# Editing a minibinder against an Orchesella cincta glutathione transferase

The target is a glutathione transferase from the springtail Orchesella cincta. Its site spans helices and loops, mainly from Gln174 to the final residue, Tyr216.

Target sequence: MSTPKYKLTYFNFQWITEPIRYILSYVKEDFEDVRLDWDEWVKPDGKIDKSPYPYEKLPILEDAENGLKLGQSFSIARYLGRKYNLVGKSAAEAAKCDEYSDVLKDILKEVERMMEADEENKPEVKQQVKTRLLEKSIPRYFSVIESKLKKNGGKYLVGDSITWVDFLFAHMTQMFTLTSETDVLANYPGLKEHQQQILQIPEIKAWIAKRPETPY

Starting binder, 93 residues: SRRKILALMYNILQSLLLVNLDEEQAKAKSEKFRELLEKLKAEGFDTSDQEKGFELAKKVYDSYKGNVDSYEDYTEEQKEAKNEALDMAVKVI

Structure prediction before any mutation:
């Protein structure tokens, strides 16, 4: 059995790394799916040597073919998008992919702040962040993205073919719904249909059927 | 914890609704869901939403039994039932 082209190291979570697993599955590349123990990573006397991982953070993608060790989940997804031509047909379309990913990153920051407040037992802060997320940020971004998706034909966020941000958007909006305990797509039927059709692509369905079962 | 259980239940419903599970996989997912349901009941939680979500997702799964390869292959009736089940799955959490 040959060594896979890629080694992807994360925790035993979907979270921000699952879109990378989707992209690799879509392009039909075998990858080593390394899942480190979260508790051993975070505890002060844990046994995991972090020095191999840039910034002492995960995920890390190792691409042996290009001699690359790359961190930052959205950068990894973009890298694979470039490598497998999932970035649209023009500089303008590639830039639109970046714009959508930056929107998702802004929302992710708010979700992470909400989760931090919950972890720190600050329910007033958690509620303030959740209210802003659901009543301001989601409508601000998703009303525009819904309209643009409709004008683009309803199937892909950018151009006339699938791009790396389609996988990002489909998965991260599931994560936002789970973490906010609120359907963030309730008022955006086009985005809801887009999410469903991306997740039901045959290679993605096959991955979802066999991946470890985790809450996030 | 309760939130972890609810998230796992949501993921199982998503699998039944979105993924081309074979009958053995679907049986295993259903058994796991029932196990999680009993944990919630043992702790005294009202499980009405979880039970309804499971009922709807199983109904959708049973209507095609994993024999649909892509979203475009669903009939409009199947898409509507699937959307109802997906809406209910969010209420599970």
């Amino acid at each position: 059995m040959s060594t896979p082209k890629y080694k992807l190291t994360y925790f035993n979570f979907q979270w921000i790394t699952e879109p990378i697993r989707y992209i690799l599955s879509y392009v039909k590349e075998d990858f080593e799916d390394v899942r480190l123990d979260w508790d051993e990573w975070v505890k002060p006397d844990g046994k995991i040597d972090k020095s191999p991982y840039p910034y002492e953070k995960l995920p890390i993608l190792e691409d042996a073919e290009n001699g690359l060790k790359l961190g930052q989940s959205f950068s990894i997804a973009r890298y694979l998008g470039r490598k497998y031509n999932l970035v649209g047909k023009s500089a303008a379309e590639a830039a639109k992919c970046d714009e959508y990913s930056d929107v998702l990153k802004d929302i992710l920051k708010e979700v992470e702040r909400m989760m931090e407040a919950d972890e720190e037992n600050k329910p007033e802060v958690k509620q303030q962040v959740k209210t802003r997320l659901l009543e301001k940020s989601i409508p601000r971004y998703f009303s525009v993205i819904e309209s643009k998706l409709k004008k683009n034909g309803g199937k892909y966020l950018v151009g006339d073919s699938i791009t790396w941000v389609d996988f990002l958007f489909a998965h991260m909006t599931q994560m936002f719904t789970l973490t906010s305990e609120t359907d963030v797509l309730a008022n955006y039927p086009g985005l809801k249909e887009h999410q469903q059709q991306i997740l039901q692509i045959p290679e993605i369905k096959a991955w979802i059927a066999k991946r470890p079962e985790t809450p996030y | 914890s309760r939130r972890k259980i609810l998230a796992l239940m949501y993921n199982i419903l998503q699998s039944l609704l979105l993924v081309n599970l074979d009958e053995e996989q679907a049986k295993a997912k259903s058994e796991k869901f029932r196990e999680l349901l009993e944990k919630l009941k043992a702790e005294g939680f009202d499980t009405s939403d979880q039970e309804k979500g499971f009922e709807l997702a199983k109904k959708v799964y049973d209507s095609y039994k994993g024999n649909v390869d892509s979203y475009e292959d669903y009939t409009e009736e199947q898409k509507e039932a699937k959307n109802e089940a997906l809406d209910m799955a969010v209420k599970v959490i």

All structures and binding effects described here are computer predictions, not measurements. Each variant is built on the running best and compared with it.

## p.Ala7Glu + p.Ile93Pro

What happens with glutamate in the binder's first helix and proline at its end?

The variant ranks far lower, so the starting design stays. Glu7 keeps alanine's contacts with target Pro215 and Tyr216 and reaches Leu178, bringing charge to a largely nonpolar patch. Pro93 loses isoleucine's hold on target Thr177 and Leu178. Either edit could be responsible.

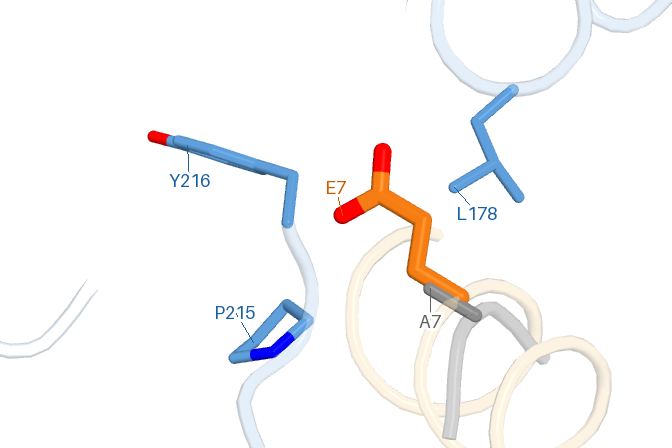
p.Ala7Glu beside target Leu178, Pro215 and Tyr216, with the old side chain gray, the new one orange and target residues blue. These views use one predicted model apiece and draw its polar contacts as dashes; a bond that most other predictions lack is treated as absent in the text.

## p.Asp87Ser

How does a neutral serine in the binder's fourth helix fare?

It ranks higher and becomes the running best. Asp87 forms a salt bridge with target Lys192 but also lies near the negatively charged Asp183. Serine makes no lasting target contact, so relief from repulsion plausibly outweighs the lost bridge.

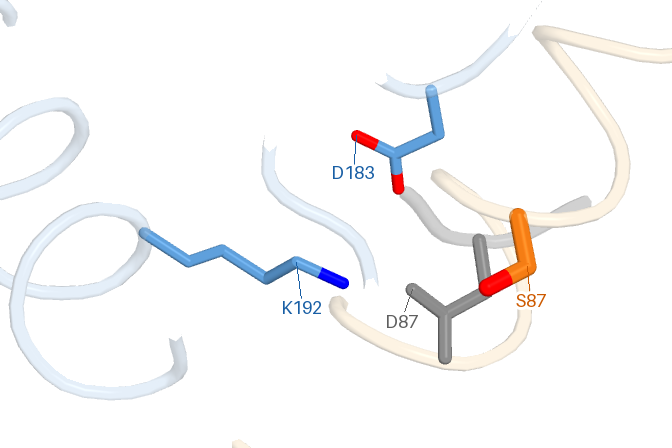
p.Asp87Ser with target Asp183 and Lys192.

## p.Leu18Phe

What does an aromatic ring do at the end of the binder's first helix?

This edit is computed to be unfavorable and is dropped. Leu18 rests against target Gln196 and hydrogen-bonds through its backbone to Gln200. Phenylalanine touches both residues but loses that bond, perhaps because the ring fits awkwardly in this version of the binder.

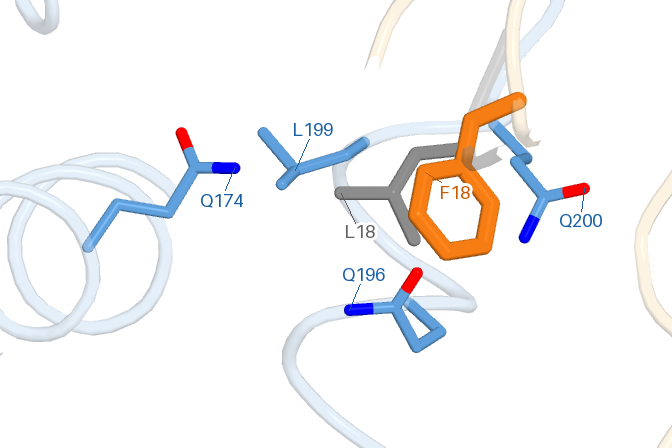
p.Leu18Phe with target Gln174, Gln196, Leu199 and Gln200.

## p.Glu72Asp

Does shortening an acidic side chain in a binder loop matter?

The ranking is about the same, and Glu72 stays. Glutamate only grazes target Lys155 at this stage, and aspartate has no persistent contact, so there seems little to lose.

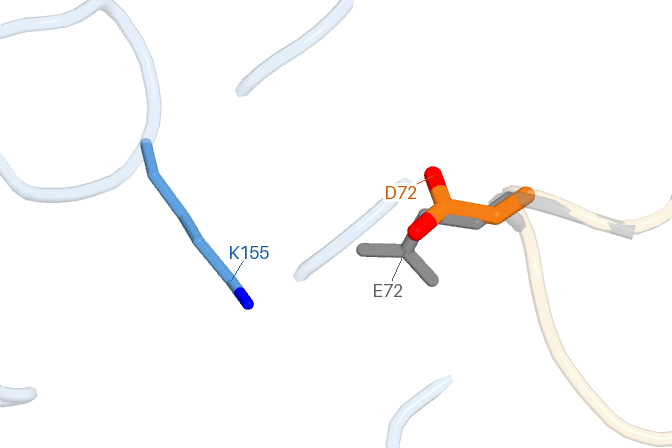
p.Glu72Asp with target Lys155.

## p.Asn83Leu

How does leucine compare with asparagine in the binder's fourth helix?

Leucine comes out behind in the prediction and is not kept. Asn83 hydrogen-bonds to target Gln196, whereas leucine's hydrocarbon side chain cannot and leans on Lys192 instead. That seems a poor trade on this polar surface.

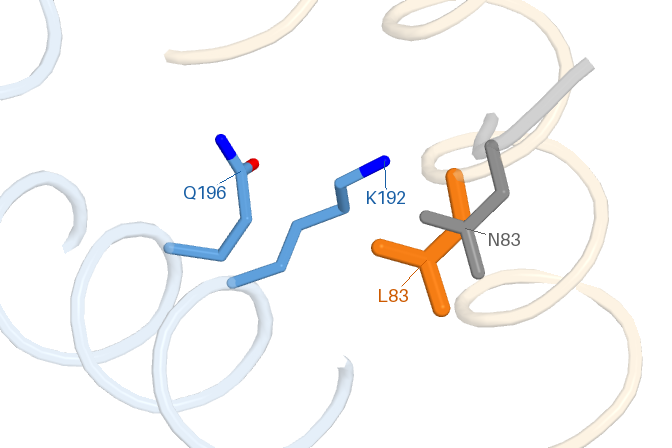
p.Asn83Leu with target Lys192 and Gln196.

## p.Val19Gly

What follows from removing the side chain just after the binder's first helix?

The variant ranks better and is carried forward. Val19 lies against target Lys205 and Ile208, while glycine only brushes these and Ala209. Nearby, binder Leu18 shifts from target Gln196 to Gln200 and gains a backbone hydrogen bond to Lys205. Glycine's flexibility may let the loop settle more comfortably, even though binder Asn83 loses its bond to target Gln196.

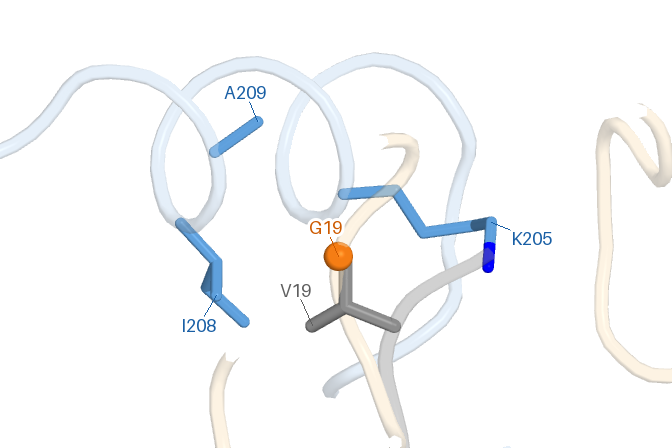
p.Val19Gly with target Lys205, Ile208 and Ala209.

## p.Leu18Phe beside Gly19

How does phenylalanine fare with glycine as its neighbor?

It ranks about level, and Leu18 remains. The ring preserves leucine's contacts with target Leu199 and Gln200 and the backbone bond to Lys205, and adds Gln196. The glycine may help accommodate it, but the extra contact brings no clear gain.

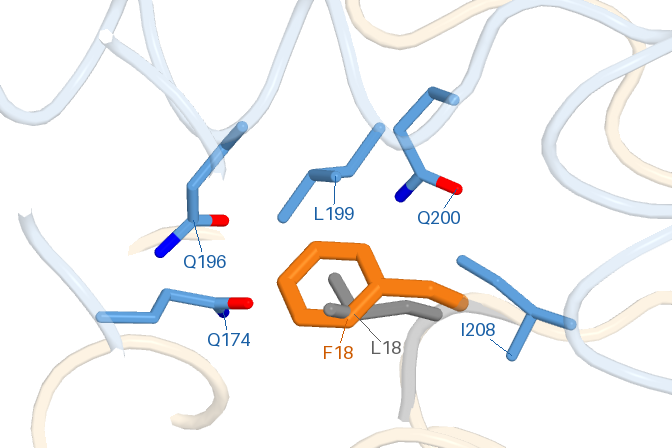
p.Leu18Phe with target Gln196, Leu199, Gln200 and Ile208.

## p.Val90Ile

What does one more carbon do near the binder's end?

The variant ranks lower, so valine stays. Val90 nestles against target Thr177 and Asp183, while isoleucine retains only Asp183. The longer branch may sit less well between them.

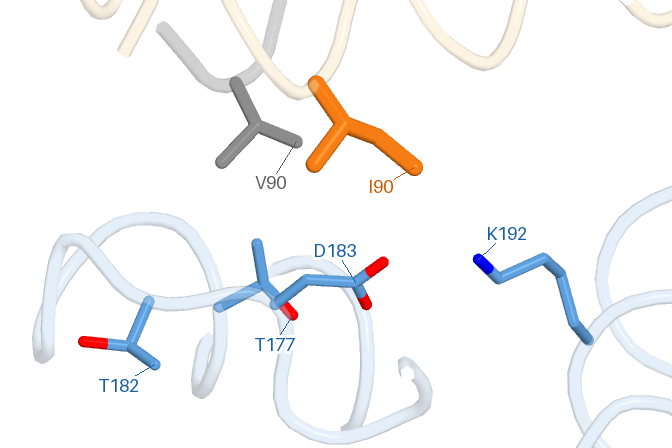
p.Val90Ile with target Thr177, Thr182, Asp183 and Lys192.

## p.Val68Asn + p.Ile93Phe

What comes of a polar loop residue together with an aromatic last residue?

The pair is computed to be roughly neutral and is left behind. Val68 skims target Lys205, whereas asparagine meets Pro202. Phe93 covers target Leu178 and Glu181 just as isoleucine does. Both edits may be tolerated, or their effects may cancel.

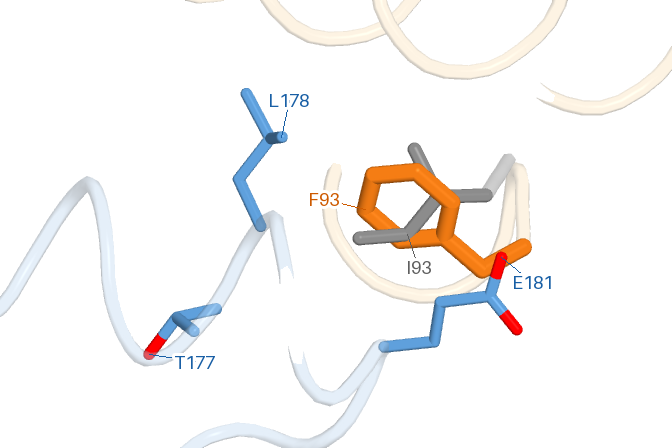
p.Ile93Phe with target Thr177, Leu178 and Glu181.

## p.Phe33Tyr

Does adding a hydroxyl in the binder's second helix register?

The ranking hardly moves, and Phe33 is retained. Neither ring makes a lasting contact with the target, which probably explains the indifference.

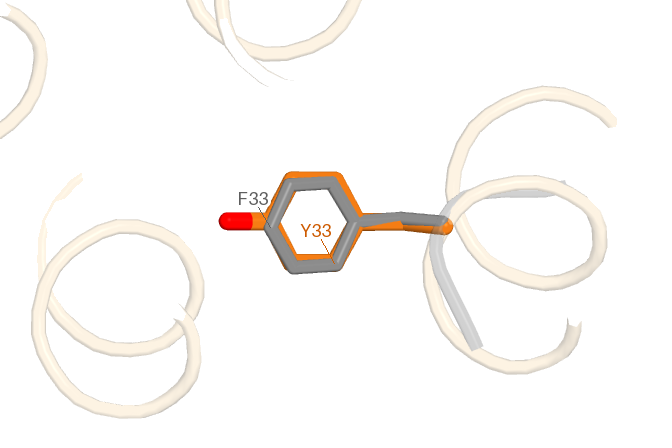
p.Phe33Tyr, with no target residue near enough to be drawn.

## p.Leu18Ile + p.Val90Glu

How does the binder fare with isoleucine at 18 and an acid at 90?

It comes out far behind in the prediction, and both edits are discarded. Ile18 adds target Ile208 to Leu199 and Gln200 but loses the backbone bond to Lys205. Glu90 gives up valine's contact with target Thr177 and bridges to Lys192, placing its charge near Asp183. This resembles the arrangement Asp87 had, though the two edits' effects cannot be separated.

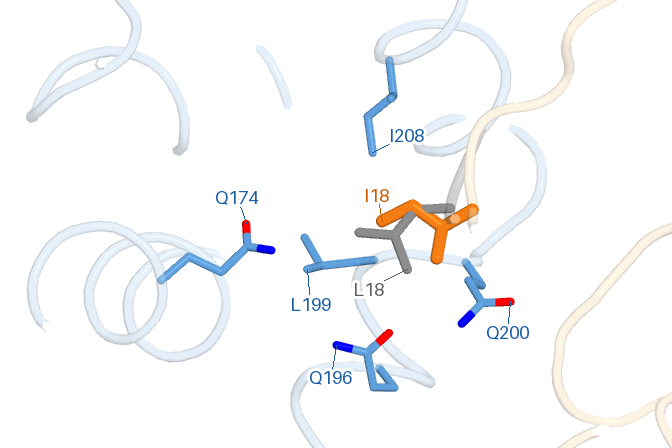
p.Leu18Ile with target Gln196, Leu199, Gln200 and Ile208.

## p.Lys4Ile + p.Asn20Lys

What if the binder loses a lysine in its first helix and gains one in the following loop?

The combination is computed to be favorable and becomes the running best. Ile4 touches target Pro215 as lysine does, and a nonpolar side chain may suit that ring better. Lys20 keeps asparagine's contact and backbone-to-backbone hydrogen bond with target Lys205 but loses Ala206. No new contact explains the gain, and neither edit can be credited alone.

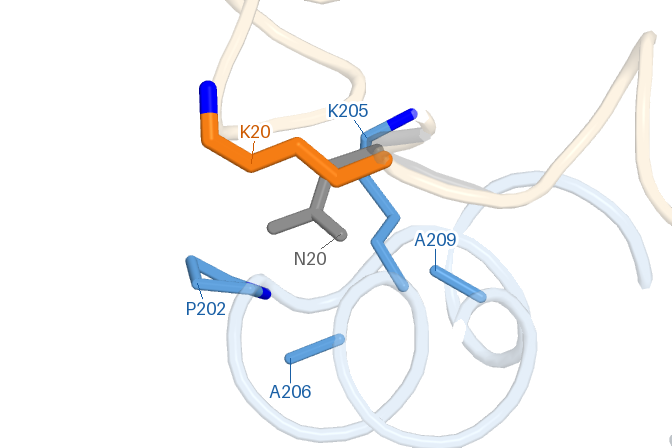
p.Asn20Lys with target Pro202, Lys205, Ala206 and Ala209.

## p.Tyr74Phe

What happens when a binder loop tyrosine loses its hydroxyl?

The two designs rank about equally, so Tyr74 stays. Tyrosine hydrogen-bonds to target Lys205, while phenylalanine only lightly meets Gln200 and Lys205. The bond appears to contribute little, perhaps because water can substitute for it.

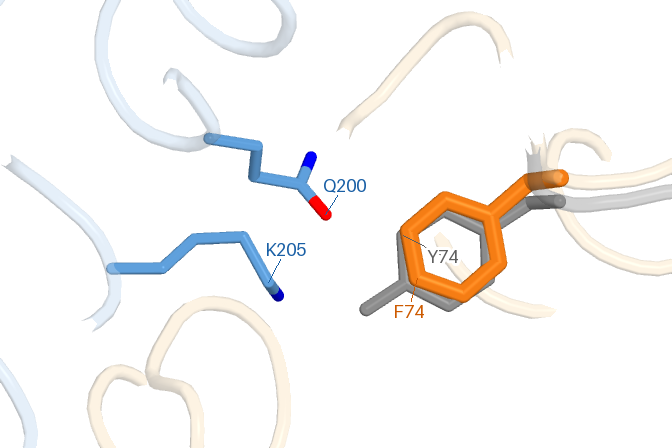
p.Tyr74Phe with target Gln200 and Lys205.

## p.Leu18Ala

What is the effect of trimming binder residue 18 to a methyl group?

The variant ranks much worse and is set aside. Alanine loses leucine's side-chain contacts with target Leu199 and Gln200, and its backbone bond moves from Lys205 to Gln200. Binder Lys20 and Tyr71 also lose hydrogen bonds to target Lys205 and Glu193, respectively. Leucine's bulk seems to seat this whole region.

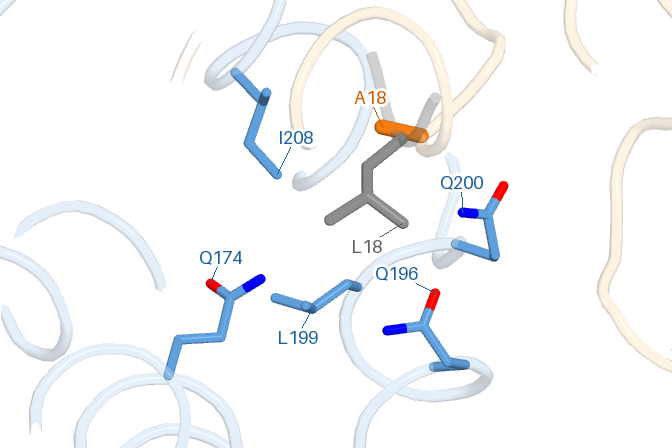
p.Leu18Ala with target Gln196, Leu199, Gln200 and Ile208.

## p.Val90Asn

How does a neutral amide behave at binder position 90?

It is computed to be strongly unfavorable, and Val90 remains. Valine now touches target Thr177, Thr182 and Asp183. Asparagine hydrogen-bonds to Asp183 but leaves both threonines. All three replacements tried here lose Thr177, suggesting that valine's compact fit matters more than an added polar bond.

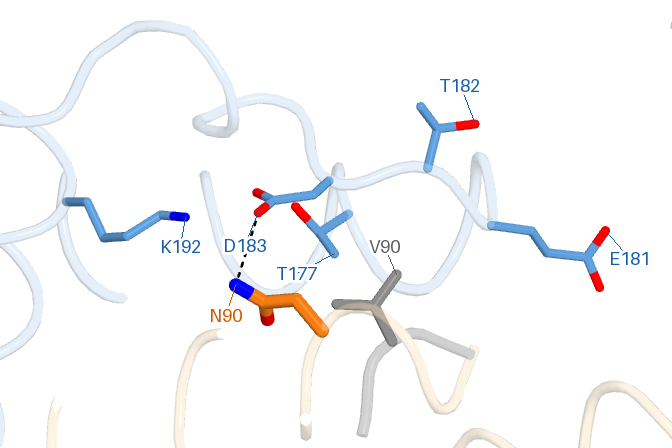
p.Val90Asn with target Thr177, Thr182 and Asp183.

## p.Ser15Val + p.Leu18Phe

What do two bulkier residues in the binder's first helix do together?

They rank worse and are not adopted. Val15 presses on target Ile208, which serine only grazes, and Phe18 adds target Gln196 to leucine's contacts. Elsewhere, binder Tyr71 loses its backbone bond with target Gln200, and binder Glu72 its salt bridge to target Lys155. Crowding is plausible, but valine is never tested alone.

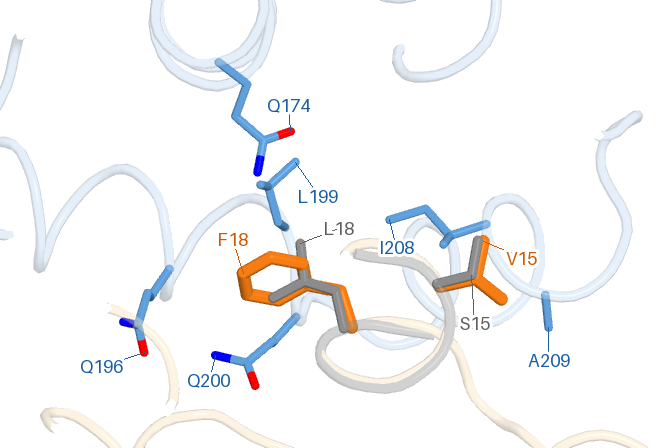
p.Ser15Val + p.Leu18Phe with target Gln196, Leu199, Gln200 and Ile208.

## What this target wants from a binder

The best design overall carries p.Lys4Ile + p.Val19Gly + p.Asn20Lys + p.Asp87Ser. It ranks far higher than the start, and its interface is predicted with confidence.

Final binder: SRRIILALMYNILQSLLLGKLDEEQAKAKSEKFRELLEKLKAEGFDTSDQEKGFELAKKVYDSYKGNVDSYEDYTEEQKEAKNEALSMAVKVI

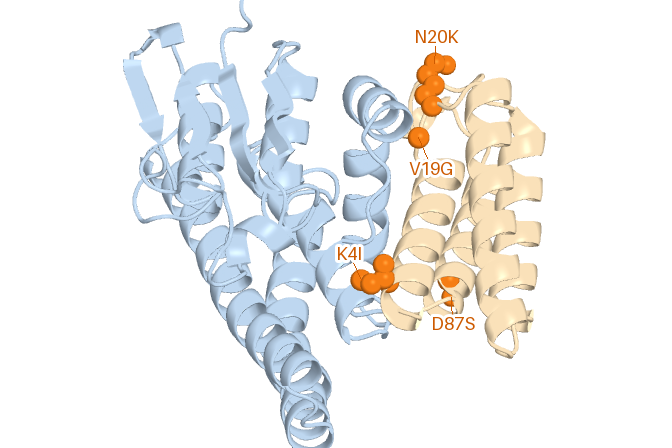
The final complex, with the target pale blue, the binder pale orange and side chains that differ from the start as orange spheres.

In the model, nonpolar binder residues Ile4, Ala7, Leu8 and Ile12 line the target's tail, Glu213 to Tyr216, while binder Tyr10 and Ile93 cover target Leu178. Binder Asn11 and Gln14 hydrogen-bond to the target's Thr214 backbone and Gln174, respectively. Binder Tyr71 lies along target Glu193 to Gln200. Of these, only positions 4, 7 and 93 are edited, always in pairs, so their individual needs remain uncertain.

The predictions most clearly favor leucine at binder position 18, against target Leu199 and Gln200, and compact valine at 90, against target Thr177, Thr182 and Asp183. They also favor glycine at 19, with the flanking backbone bonded to target Lys205, neutral serine at 87, and asparagine over leucine at 83. They argue against acidic side chains near target Asp183, a longer or polar residue at 90, and shrinking residue 18, where extra bulk is at best neutral.